Reshaping a nanobody against a Streptomyces acyl carrier protein

The target, an acyl carrier protein from Streptomyces: MTSHSDTRETLSRLWLNVLDGSAKEQVEDHERFFQCGGNSIGAIRLYMETEERLAVMIDSAEFLGTLAEGDFGDLVKLTNAAADAAASA

The starting binder, a nanobody: QVQLVESGGGLVQAGASLRLSCAASGSTSGARFYVMGWYRQAPGKQRELVAAILLEFDIINYADSVKGRFTISRDRAKNMVYLQMNSLKPEDTAVYYCNFDSFKGREESESWGQGTQVTVSS

Predicted complex (target, then binder):
Amino acid sequence: MTSHSDTRETLSRLWLNVLDGSAKEQVEDHERFFQCGGNSIGAIRLYMETEERLAVMIDSAEFLGTLAEGDFGDLVKLTNAAADAAASA
Amino acid sequence: QVQLVESGGGLVQAGASLRLSCAASGSTSGARFYVMGWYRQAPGKQRELVAAILLEFDIINYADSVKGRFTISRDRAKNMVYLQMNSLKPEDTAVYYCNFDSFKGREESESWGQGTQVTVSS
């Protein structure tokens, strides 16, 4: 699945699963991973699951750097770009 | 396997500082990511993350309860990770465990030290 809505939905589920965030149904664009209770192990798991579930390749420094310095919206944009690149190859 | 040896625990008064050290030895088999960190467990409580560092990128995270008081650092040449604990509170009393996780594709491997006791008296 490579649509932008599918990307966001998948990424939101993975994010919430890593953070054990069962009280939420979706992630808002302004949420920041480490401020929401994320840790380094969770960040790695999210990265690897994202590549697997979406069948994309994302530079680890970009993905993990975005988790460290950016928000969910930034992560969605990065992941959408990777999905678009995979579809055009 | 990686072997971990903690040191630096002890009994101190509230407001004091301690520095924990963790020496890692042994070998890993070509993992993509390595995380070292500190967890703690107080009597009757679940083990909780204190601080961790993603070694390849020096990405660090802390538990909210220690942020601003504790600092994780590492010496790459010596395979050492440190936890500087300042402004200690009785609530920080726990056994502190060093943790080393490696990630090779979908496989996780984790190692734990034996723990070092930190006791903070009021």

Numbering runs sequentially along each chain, without an antibody scheme. The site is mostly helical. Target I44, Y47, M48 and L64 form a hydrophobic surface beneath binder F33, bordered by the target's polar N39 and S40 and charged R45, E51 and E52. The structures and binding effects described here, however plausible, are computed and not measured. Each candidate is built from and compared with the incumbent, the best design so far.

The first candidate is I53Q+F57E, in CDR2. I53 has no steady target contact, while F57 rests on target S60, A61 and L64. The predicted effect on binding is negative. No reliable bound structure emerges. Replacing a packed ring with a charge is a likely cause, but the two substitutions cannot be separated.

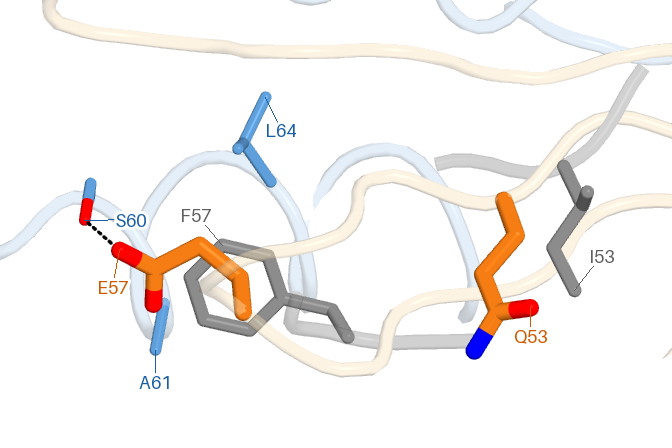
I53Q+F57E is shown with target S60, A61 and L64, old side chains in gray, new ones in orange and target residues in blue. Dashes in these pictures mark polar contacts in a single prediction; some don't hold up in repeat predictions, and the text doesn't count them.

In CDR3, R106F replaces an arginine that forms a salt bridge with target E52. The computed verdict is improved binding. The ring lies against target M48, E49 and E52, suggesting that covering methionine and the glutamates' carbon stems is worth more than the ion pair. R106F is carried forward.

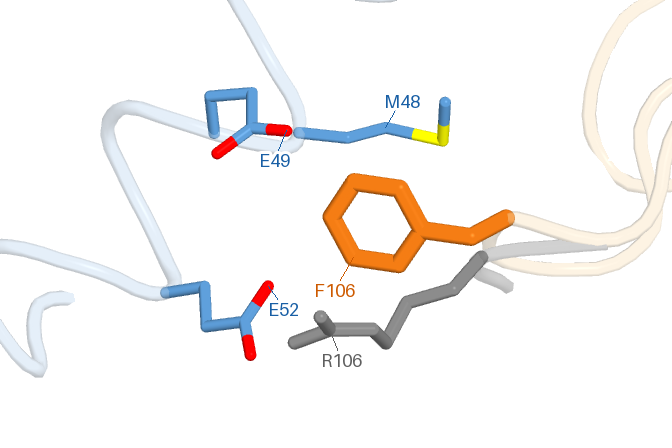
R106F is shown with target M48, E49 and E52.

N61E+F103L alters two loops. In CDR2, N61 touches target F34 and N39 and hydrogen bonds to the backbone and side chain of S40; in CDR3, F103 covers target I41 and I44. Assuming the binder acquires both, the complex is predicted to be far less stable. The binder cannot be placed with confidence, so contacts cannot apportion the loss.

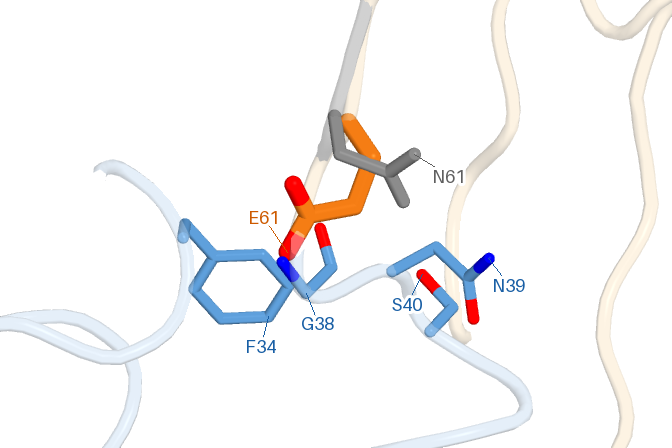
N61E is laid onto the incumbent's pose beside target F34, G38, N39 and S40.

A52Q lengthens a CDR2 residue that only grazes target S40. The modelled effect on binding is strongly positive. Glutamine hydrogen bonds to both the backbone and side chain of that serine, and binder V35 and D101 gain contact with target I41. The amide apparently reaches polar partners that alanine leaves unused. A52Q joins R106F in the incumbent.

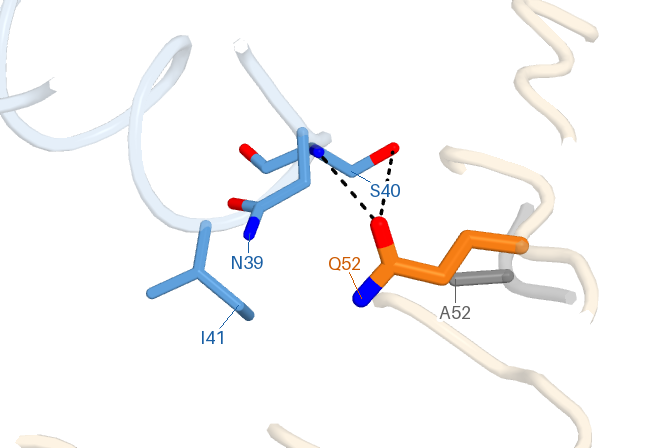
A52Q is shown with target N39, S40 and I41.

N61V exchanges the asparagine bonded to target S40 for a small branched hydrocarbon. The verdict is reduced predicted binding. Valine still touches target F34 and N39, but its side chain cannot hydrogen bond, which probably explains the loss.

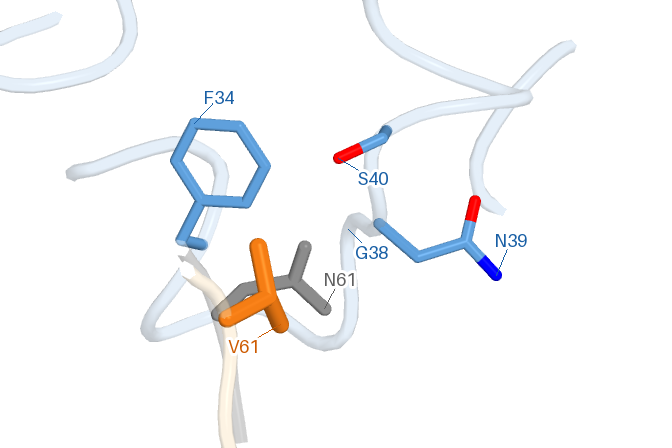
N61V is shown with target F34, G38, N39 and S40.

G105A adds a methyl group where CDR3 just brushes target M48. With this substitution, the complex is expected to be less stable. Alanine makes the same marginal contact, so the interface offers no explanation.

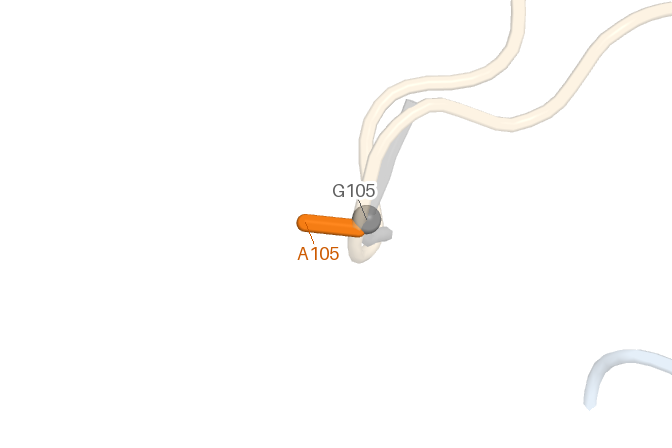
G105A is shown with no target residue near enough to draw.

I59Q places an amide where a CDR2 isoleucine nestles against target F34, L64 and A68. The predicted effect on binding is strongly negative. Glutamine keeps F34 and bonds to target S40 but leaves L64 and A68. Binder L54 also loses target L64, and binder N61 its bond to the S40 backbone. A new hydrogen bond seems poor compensation for disrupted hydrophobic packing.

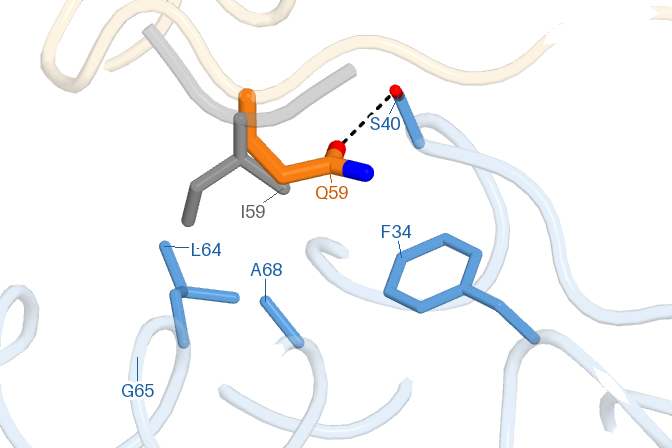
I59Q is shown with target F34, S40, L64 and A68.

F103L, now alone, replaces the ring over target I41 and I44. The computed verdict is reduced binding. Leucine touches target I44 and R45 but gives up I41, suggesting that shape matters here as well as hydrophobicity.

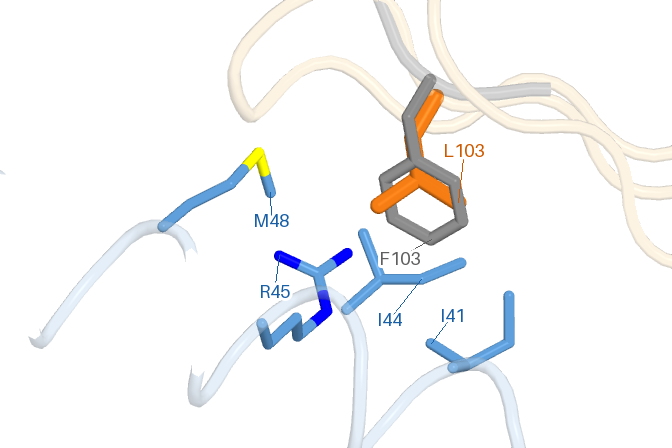
F103L is shown with target I41, I44, R45 and M48.

Q52E+F106Y changes the glutamine bonded to target S40 and the ring on target M48, E49 and E52. If the binder takes both, the modelled complex is less stable. The new glutamate keeps the S40 bonds and tyrosine bonds to target E52, but binder N61 loses its S40 bonds and binder V35 leaves target I41. The charge may disturb the network around the serine, although neither substitution is tested alone.

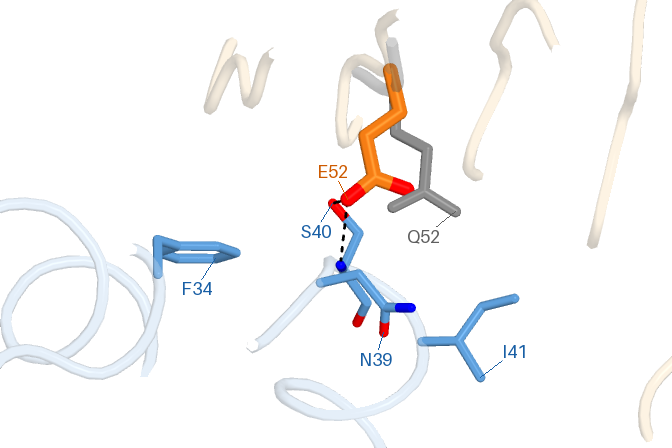
Q52E is shown with target F34, N39, S40 and I41.

G105F puts a large ring in place of the glycine skimming target M48. The expected effect on binding is negative. Even phenylalanine scarcely meets M48, so contacts again leave the result unexplained. Since small and large replacements both lose, the loop may need glycine's backbone freedom.

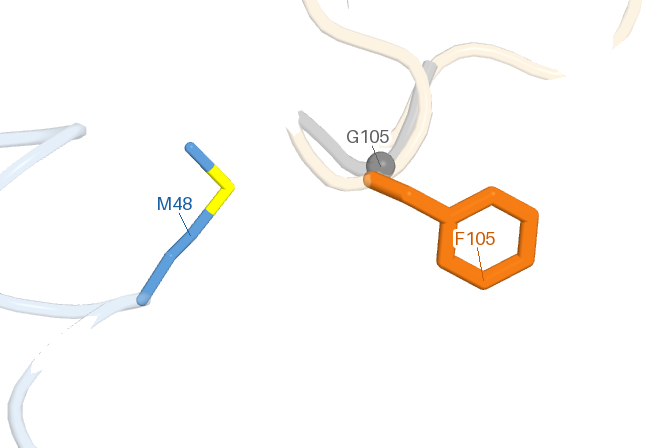
G105F is shown with target M48.

In CDR1, R32L replaces an arginine that leans on and hydrogen bonds to target Y47 and forms a salt bridge with target E51. The verdict is weaker predicted binding. Leucine finds no steady partner, while binder V35 and L54 lose target I41 and L64, respectively. This edge of the site appears to suit a long, positively charged donor.

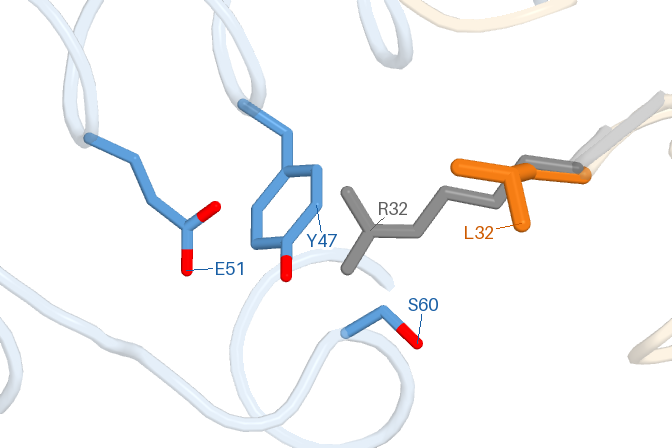
R32L is shown with target Y47, E51 and S60.

I59L+F103T changes the isoleucine on target F34, L64 and A68 and the ring on target I41 and I44. Given both, the complex is predicted to be much less stable. Leucine retains only A68, threonine only I44, and binder L54 loses target L64. Thinner packing at both patches is the likely cause, with each share unknown.

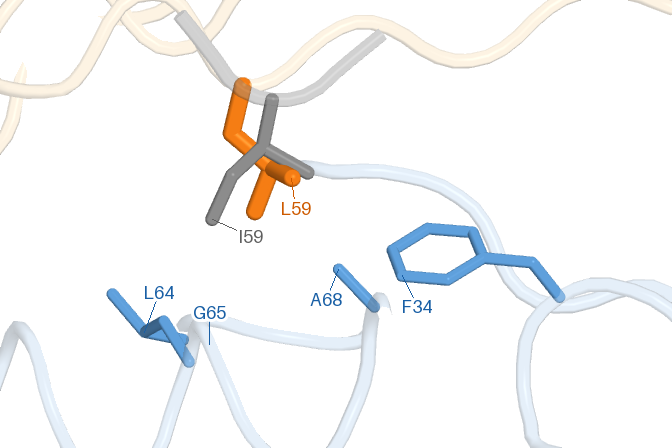
I59L is shown with target F34, L64, G65 and A68.

L54V shortens a CDR2 side chain lying against target S40, I44 and L64. The computed effect on binding is negative. Valine only grazes S40, binder I59 loses target F34 and A68, and binder N61 loses its bond to the S40 backbone. Valine probably lacks the reach to fill this space.

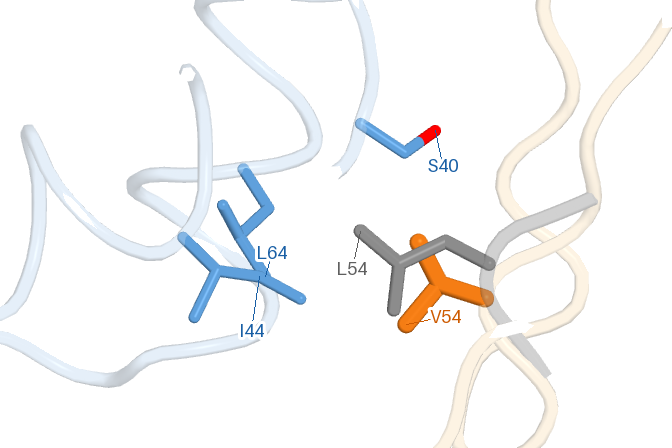
L54V is shown with target S40, I44 and L64.

F103Y adds a hydroxyl to the ring covering target I41 and I44. The modelled verdict is greatly reduced binding. Tyrosine keeps both contacts, but binder V35 and D101 lose target I41. The hydroxyl may be hard to accommodate in this nonpolar setting, though the contacts only partly explain so large a loss.

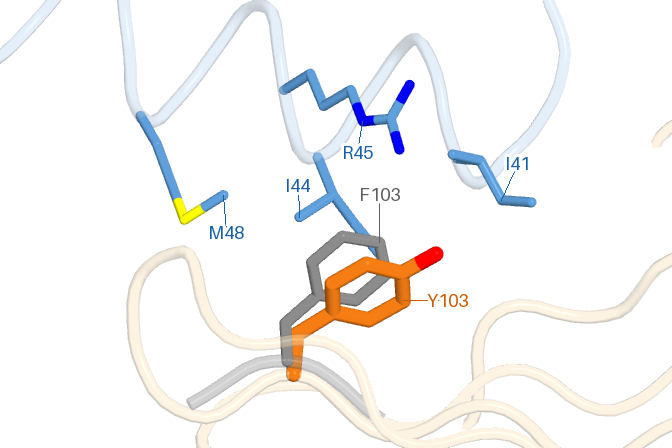
F103Y is shown with target I41, I44, R45 and M48.

N61E, by itself, puts a charge where asparagine meets target F34, N39 and S40. Assuming the binder acquires it, the complex is expected to be far less stable. Only the F34 contact survives. Glutamate loses the hydrogen bonds as valine does, and plausibly pays extra for an unpaired charge.

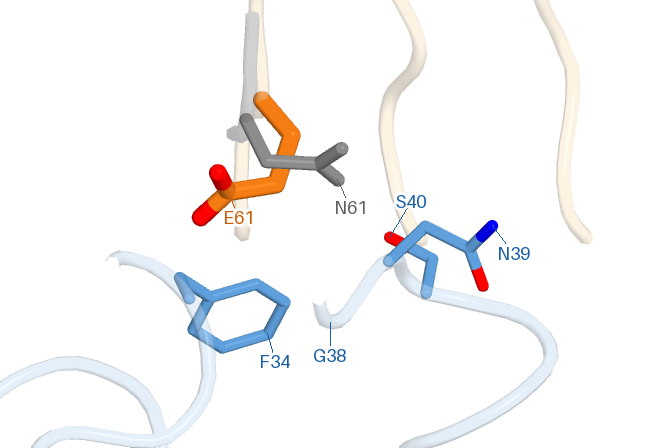
N61E is shown with target F34, G38, N39 and S40.

L54M+E108L changes the leucine on target S40, I44 and L64 and a CDR3 glutamate salt-bridged to target R45. The predicted effect on binding is positive. Methionine keeps the leucine's partners, while binder L108 trades the salt bridge for contact with target I41. Binder F103 gains target R45, though binder F33 loses target L64. Fuller burial of I41 may help, but neither substitution can take sole credit. Both enter the incumbent.

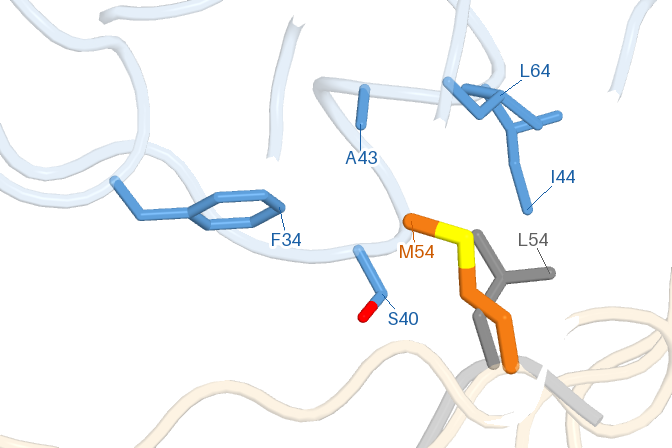
L54M is shown with target S40, I44 and L64.

N61L replaces an asparagine that, in this incumbent, touches target F34 and bonds to target S40. The computed verdict is reduced binding. Leucine contacts target F34 and N39 without the hydrogen bond. Every replacement modelled at this interface position loses that bond, which points to its importance.

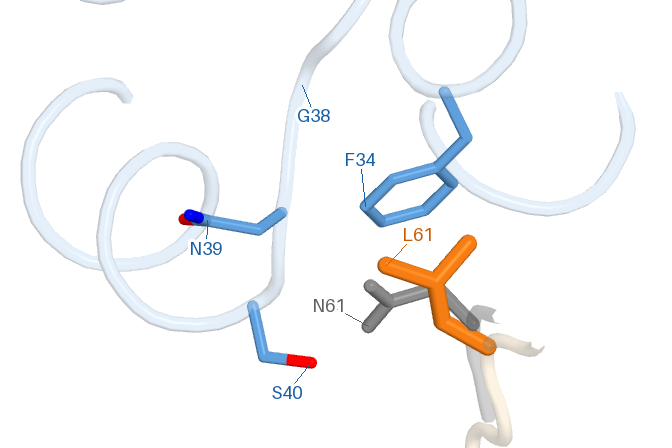
N61L is shown with target F34, G38, N39 and S40.

R32G+F103G removes the arginine paired with target Y47 and E51 and the ring now spanning target I41, I44, R45 and M48. With both changes, the predicted complex is far less stable. No dependable binding geometry is found, presumably because two anchors vanish together.

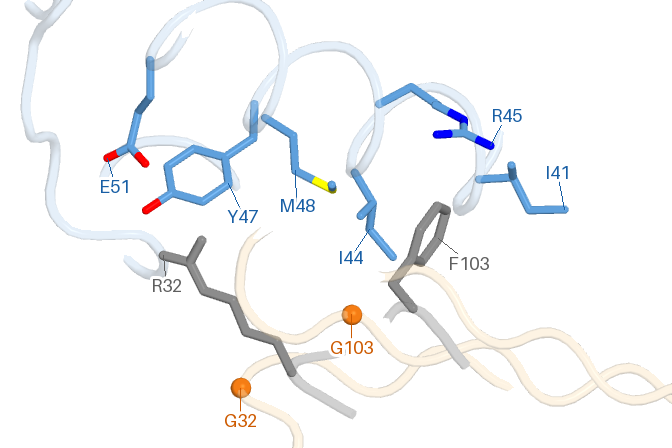
R32G+F103G is shown with target I41, I44, R45, Y47, M48 and E51.

The best design overall carries A52Q+L54M+R106F+E108L. Its interface is modelled with confidence, and it is predicted to bind far better than the starting nanobody.

Its sequence: QVQLVESGGGLVQAGASLRLSCAASGSTSGARFYVMGWYRQAPGKQRELVAQIMLEFDIINYADSVKGRFTISRDRAKNMVYLQMNSLKPEDTAVYYCNFDSFKGFELSESWGQGTQVTVSS

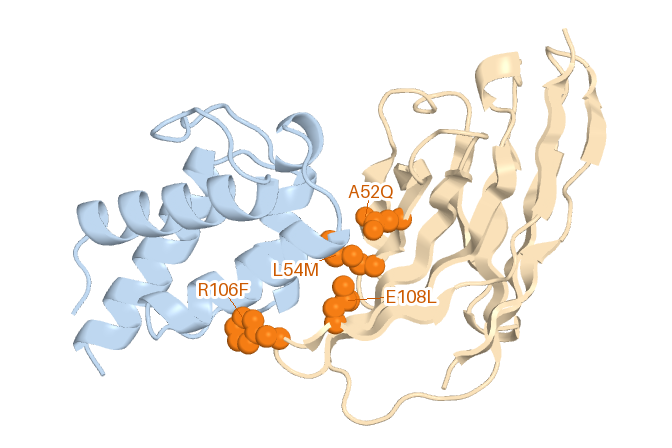
The final complex shows the target in pale blue and the binder in pale orange, with substituted side chains as orange spheres.

For this target, the predictions favor a hydrophobic center with precisely placed polar partners. Binder F33, M54, F57 and I59 cover the target surface around I44, L64 and A68, with a long nonpolar side chain preferred at 54 and isoleucine at 59. Binder F103 suits target I41 and I44 better than leucine or tyrosine does, and binder V35, D101 and L108 also meet I41, although L108 is supported only together with M54. Phenylalanine at binder 106 covers target M48 and the nearby glutamates.

The favored polar contacts are neutral amides at binder 52 and 61, both bonded to target S40, and arginine at binder 32, facing target Y47 and E51. The predictions argue against negative charge near target S40, against purely nonpolar residues at binder 32 or 61, against shrinking the central hydrophobic side chains or making them polar, and against replacing binder G105.